User: A tyrosine follows a run of lysines and arginine on a strand of my target, the 16S rRNA (guanine(966)-N(2))-methyltransferase RsmD from Chloroflexota. I have a 77-residue minibinder for this site.

Target: MPKELRPTTSKVLSAIFSMVGPNGFYKKKVVDMFAGTGNFGISCIKRGASEVTFLEINKKRCKKISDLLKQFPNEKNLHVINGNIPTIISRISHTADIIFIDPPYNYLSFEKIMESLEGNDILKPGSLIFIEHSSKITLPDFYNNINIVKRKKYGDSAVTFFHRKIGNLK

Starting binder: MSESERERRRRLREYARELIRDIRLLIKFIRMFLQGDDDDDDDDESDPEDDRNNFRNLIRQLIEAIRELIRVIRMLQ

This is the structural model for those sequences.
Amino acid sequence: MPKELRPTTSKVLSAIFSMVGPNGFYKKKVVDMFAGTGNFGISCIKRGASEVTFLEINKKRCKKISDLLKQFPNEKNLHVINGNIPTIISRISHTADIIFIDPPYNYLSFEKIMESLEGNDILKPGSLIFIEHSSKITLPDFYNNINIVKRKKYGDSAVTFFHRKIGNLK
Amino acid sequence: MSESERERRRRLREYARELIRDIRLLIKFIRMFLQGDDDDDDDDESDPEDDRNNFRNLIRQLIEAIRELIRVIRMLQ
């Protein structure tokens, strides 16, 4: 079954929430890329994220996410952007502490996404990036100033954890 | 002390606070490895040698962040 037709696996979500910790989303700004049902981003809202942006190409999924967001009191800080990734990354209006990237099964253009995140000043030192991908591929140890933290593998799925490099003098 | 020197010192203190926050994050990740919590994930099929390399890289990042913080503190003296 194509990944775009399923929510993110519970093992991957559990791994991400374990790495970030119980208060790790409190007052954090989050980007949910290839949002699908929006399960990740909505879970972050429930854990106290202050601002969440969902990127999704399918208009019907965007509408469903938008309708779900109406239940939250901080709706004005919750954004749904319909369009193609990485093109719509330039439309994100905030920096992100946490970014989740869960593309369709055959997606391989992660370097383009990372370049766009850096080029649009979305990242800050210590920003966390989680990528769910096929376990048949191994992502690089770094993308410019974005360094690997850990890889986890669960059958045919893997999640690779990165952070924005710390210690840059500006 | 001049106004521009006061502003420079304020920016350095803010940068130091950011470094401290990032150091705390790195320590949290390192704690997870040291306590074996990631290795207790029975369903995790990851390569242990890869974990060792990634842990070493986290340690390097922590050392660099601490060195940068020390540099900033010395600039504030």

How does the binder sit?

Expert: Its two helices lie against the target, and the acidic loop between them follows that basic strand, the target's K150 to Y154. All structures and binding outcomes here are computational estimates, and none comes from measurement. Each mutant is compared with the parent, the best design up to that point.

User: The binder's F33, in the first helix, rests against the target's K150. What does F33L do?

Expert: It is predicted to be damaging, so the parent stays. The mutant has no reliable placement on the target. Leucine may cover the lysine's hydrocarbon stem less well, a loss that could matter in this starting interface.

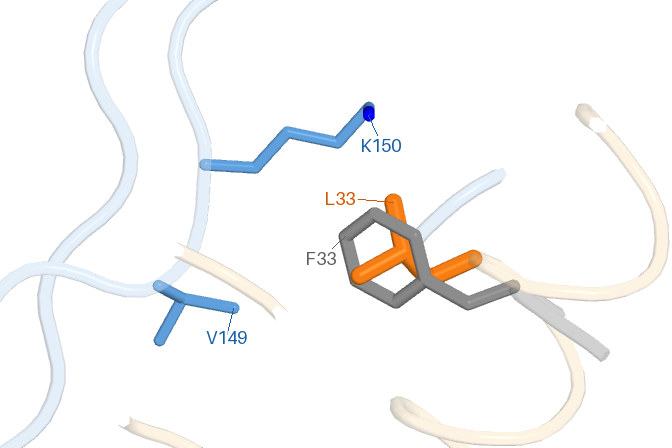
F33L is overlaid on the parent's pose near target V149 and K150, with the old side chain gray, the new one orange and target residues blue. Throughout, dashed lines are the polar contacts of just the one model drawn; the discussion ignores those that don't recur across predictions.

User: What about S46E? This loop serine hydrogen-bonds to the backbone of the target's R151.

Expert: This is also predicted to be damaging and is dropped. No dependable pose emerges. Glutamate suits the nearby positive charge, but may be too long to fit so close to the backbone.

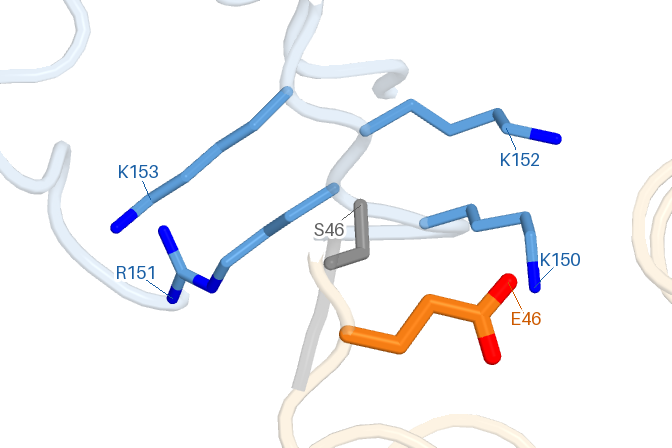
S46E is shown beside target K150 through K153.

User: The loop's D43 touches target Y154 and forms a salt bridge with target K11. And D43Q?

Expert: The substitution is predicted to be tolerated, with no real change, and is not adopted. Glutamine touches both residues and hydrogen-bonds to K11, while binder E45 gains contact with Y154. A neutral polar partner apparently serves this lysine.

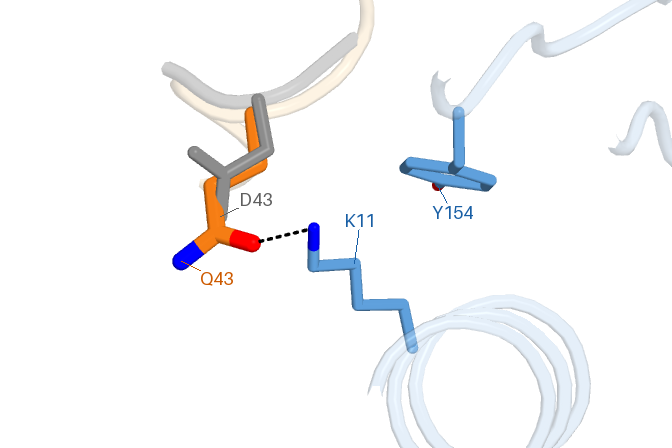
D43Q is shown with target K11 and Y154.

User: Its neighbor D44 lies against target K152 and hydrogen-bonds to the backbone of K153. How does D44E fare?

Expert: The prediction is that it is damaging, and the parent stands. The complex becomes too uncertain to read contacts from. Since the charge is unchanged, the extra length is the likely problem.

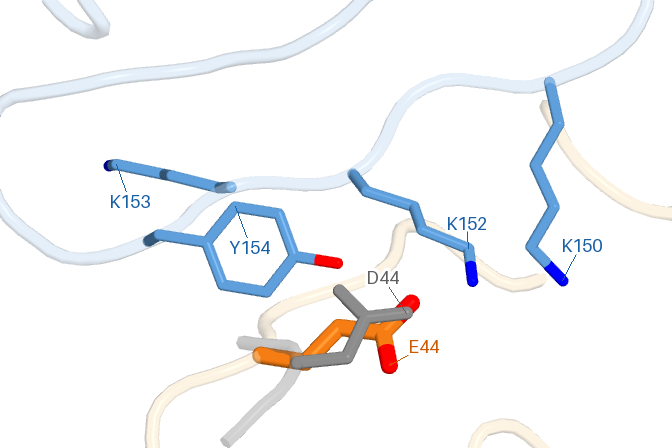
D44E is shown near target K150, K152, K153 and Y154.

User: A65, in the second helix, has no consistent target contact. What happens with A65N?

Expert: It is predicted to be strongly advantageous and becomes the parent. The asparagine only grazes target I166. Elsewhere, binder D22 and L26 lose their close contact with I166, while binder Y15 meets target I166 and N168, and binder L12 meets target L169. The gain may come from this rearrangement of the target's tail against the first helix.

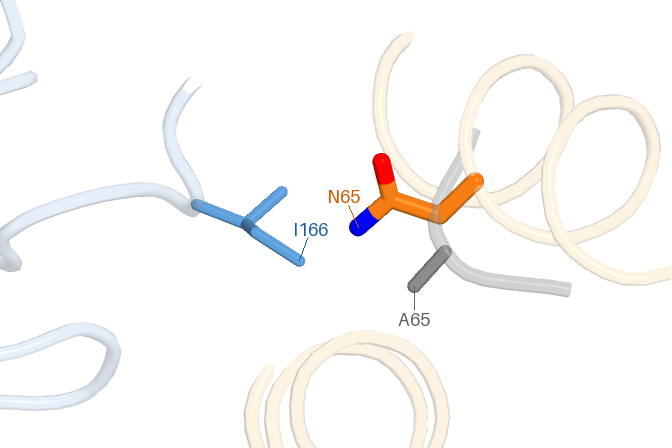
A65N is shown next to target I166.

User: N57, on the same helix, also lacks a regular partner. What about N57S?

Expert: It is predicted to be severely damaging and is discarded. Serine brushes target I148, binder S46 gains target K152, and binder L25 loses target L128. These small changes do not readily explain so large a drop.

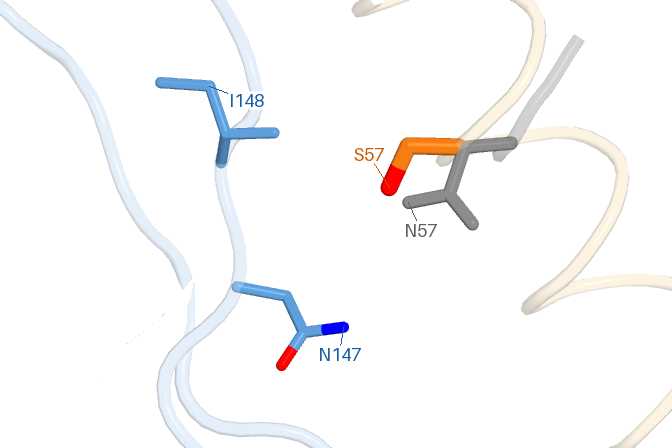
N57S is shown near target N147 and I148.

User: Next come D44A, N53K and Q61E together. D44 still meets target K152 and the K153 backbone. In the second helix, N53 has no steady partner, and Q61 skims target N147, H163 and K165.

Expert: The combination is predicted to be advantageous, and all three carry forward. A44 nestles against target K152 and Y154. K53 forms a salt bridge with target D141, though it also nears the like-charged R151, and E61 hydrogen-bonds to target N147 and H163. The new polar pairings may outweigh some packing lost by binder D43, E45 and N54, but no single substitution can be credited.

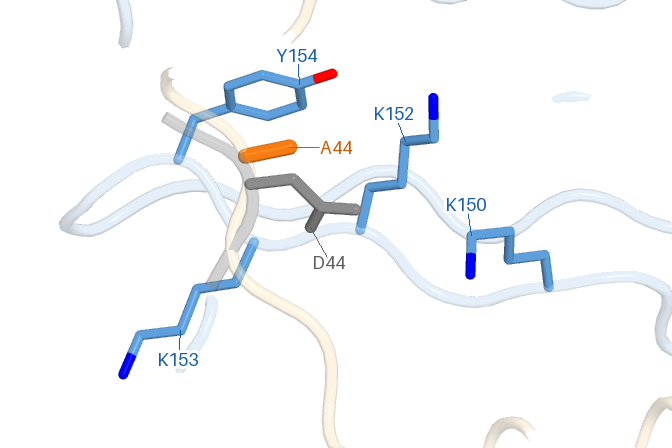
D44A is shown with target K150, K152, K153 and Y154.

User: What of A44V, E61H and M75K? A44 and E61 have the contacts just described, and M75, late in the second helix, touches target L169.

Expert: Together they are predicted to be severely damaging, leaving the parent unchanged. No trustworthy pose remains. Valine could crowd the strand, histidine could disrupt the hydrogen bonds, and lysine brings charge to a hydrophobic contact, but their effects cannot be separated.

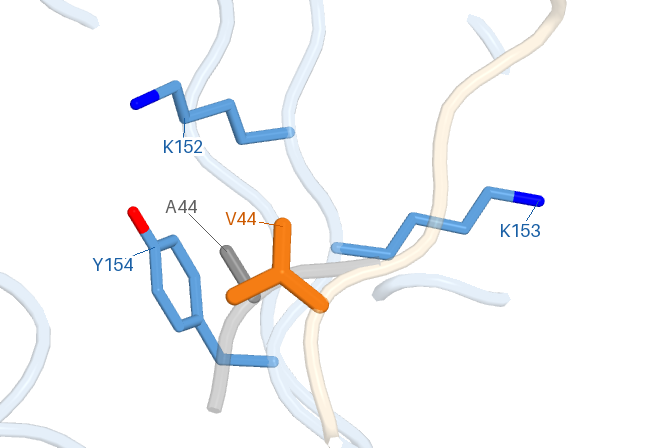
A44V is shown beside target K152, K153 and Y154.

User: And Y15V, D43E and A44Y? In the first helix, Y15 lies against target I166, N168 and L169. D43 pairs with target K11, and A44 touches target K152 and Y154.

Expert: This mutant is also predicted to be very damaging and is set aside. V15 keeps only L169, E43 preserves the salt bridge, and Y44 adds target K150 to its contacts. Binder D22 and E68 pick up contacts with the tail. Losing the broad ring at position 15 is a plausible cause, though bulk at 44 may contribute.

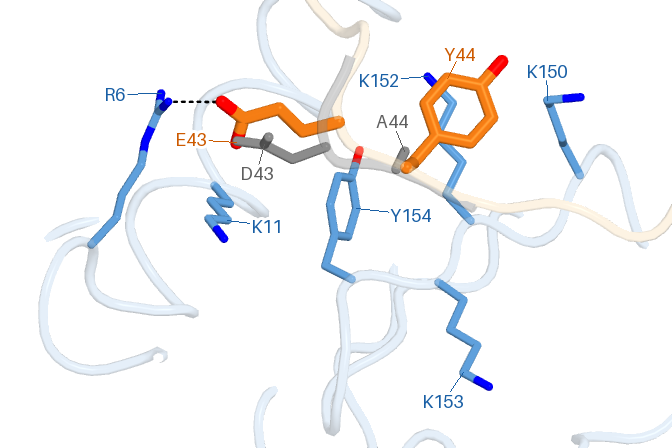
A44Y and D43E are shown with target K11, K150, K152, K153 and Y154.

User: The first helix's K28 hydrogen-bonds to the backbone of target V20. What does K28M do?

Expert: It is predicted to be highly damaging, so lysine stays. Methionine leans on target M19, and binder Y15 loses target N168. The site probably needs a hydrogen-bond donor for a backbone carbonyl, which methionine cannot supply.

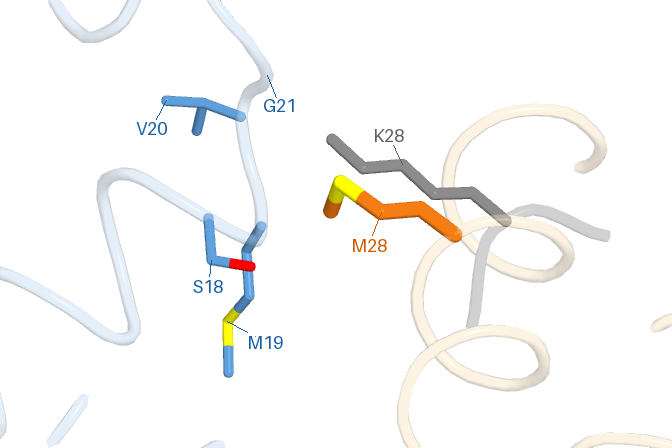
K28M is shown beside target S18 through G21.

User: Suppose K28M comes with L19V and E68R. Besides K28's backbone bond, L19 in the first helix touches target I166, and E68 in the second grazes target L169.

Expert: The set is predicted to be severely damaging and is not kept. The pose shifts, leaving V19 and M28 without stable partners and R68 against target G167. Target I166 trades binder Y15 and E18 for D22 and L26. K28M is already costly alone, so the other substitutions are hard to judge.

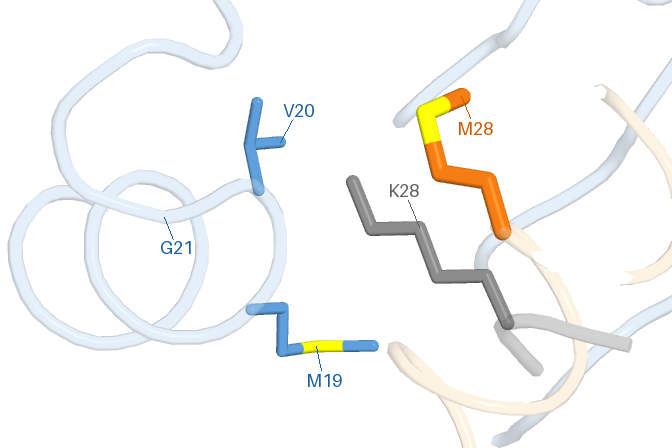
K28M is shown near target M19, V20 and G21.

User: D22, in the first helix, now only skims target G126 and H163 through I166. How about D22V?

Expert: This one is predicted to be advantageous and becomes the parent. Valine settles against target P125, as does binder E18, which leaves I166. Binder L26 reaches target H163 and binder N54 regains target V149, although E61 loses its bond to N147. A small hydrophobic side chain probably suits the proline better than an unpaired charge does.

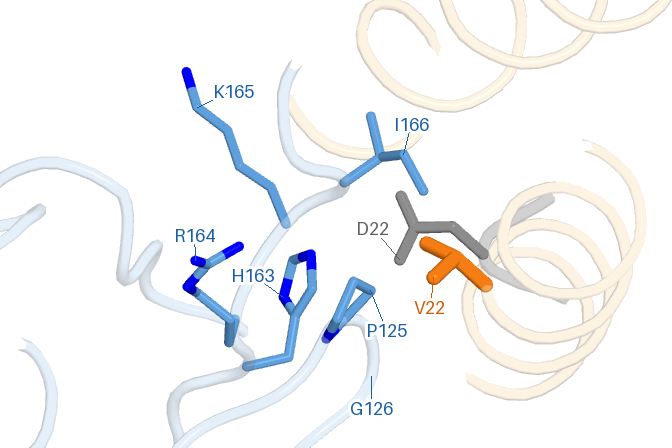
D22V is shown with target P125, G126 and H163 through I166.

User: N65 still has only a glancing contact with target I166. What about N65F?

Expert: It is predicted to be strongly damaging, and asparagine remains. The ring contacts target P125, K165 and I166, and binder E18 gains a salt bridge with target K124. However, binder L12 loses L169, and Y15 loses I166 and a hydrogen bond to the target's G167 backbone. The bulky ring seems to displace the tail from the first helix.

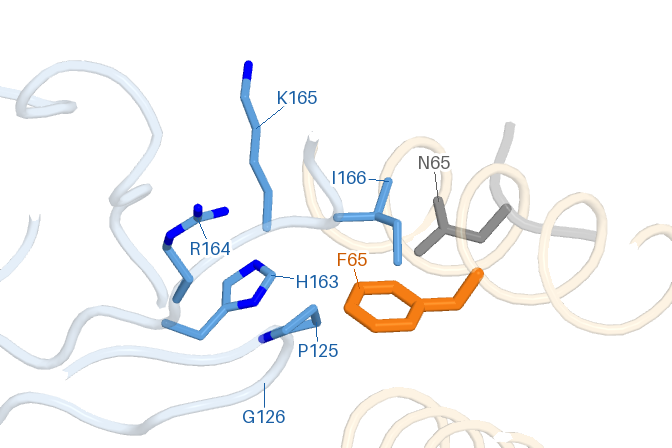
N65F is shown with target P125, G126 and H163 through I166.

User: What about E18D, K28R and F33L, all in the first helix? The original residues meet target P125, the V20 backbone and K150, respectively.

Expert: They are predicted to be tolerated, with little net change, so the parent is retained. D18 keeps P125 and L33 keeps K150. R28 touches target G21 and hydrogen-bonds to the backbone of target S18 and M19, while binder L25 loses target L128. Arginine evidently preserves the donor role. The earlier cost of F33L seems to depend on context, perhaps offset here by the improved parent or the accompanying substitutions.

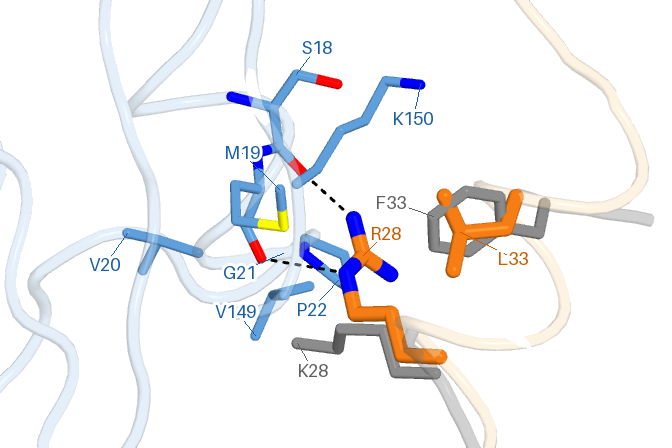
K28R and F33L are shown with target S18 through P22, V149 and K150.

User: In this parent, the loop's S46 just brushes target K150 and R151. And S46N?

Expert: It is predicted to be tolerated, without a gain, and is not adopted. Asparagine grazes K150, while binder K28 gains a bond to the target's M19 backbone and binder M32 reaches K150. A compact neutral residue may fit better than glutamate, though the two are tested in different parents.

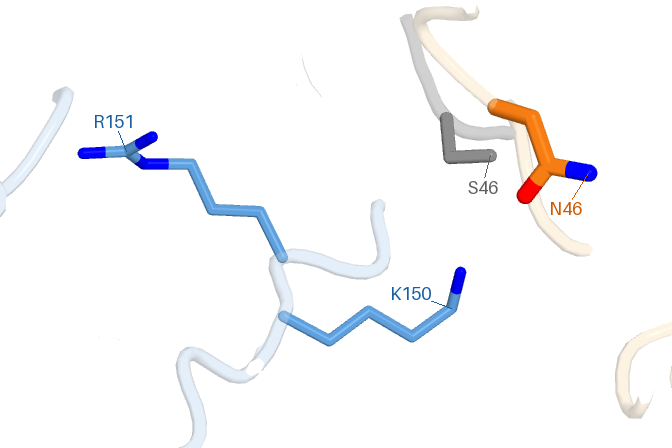
S46N is shown beside target K150 and R151.

User: Which design comes out best, and what does this target want?

Expert: The best carries D22V, D44A, N53K, Q61E and A65N. It is predicted to bind far better than the start, with a confidently modelled interface.

Final binder: MSESERERRRRLREYARELIRVIRLLIKFIRMFLQGDDDDDDDAESDPEDDRKNFRNLIRELIENIRELIRVIRMLQ

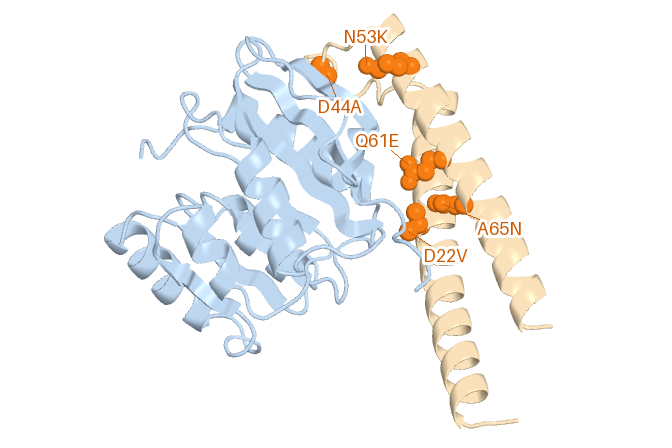
The final complex has the target in pale blue, the binder in pale orange and the side chains that differ from the start as orange spheres.

The predictions favor a largely hydrophobic first helix. Binder L12, Y15 and L19, joined by M75 from the second helix, hold the target's tail from I166 to L169. Binder V22 meets target P125, and binder L25, L26, F29 and M32 cover the patch around target M19, L128, V149 and H163. Position 28 favors a long donor, lysine or arginine, for the target's backbone.

Along the basic strand, the models pair binder D37, D41, D50 and D51 with target K150 through K152, and binder E45 bonds backbone to backbone with target K153. Binder D43 pairs with target K11, though glutamine also serves. Alanine at 44, lysine at 53 and glutamate at 61 are favored as a set, facing target Y154, D141 and H163, respectively.

The predictions favor asparagine at 65 and argue against a bulky ring there, methionine at 28, serine at 57, and glutamate at 44 or 46. New contacts appear to be a poor trade when they cost the first helix its hold on the target's tail.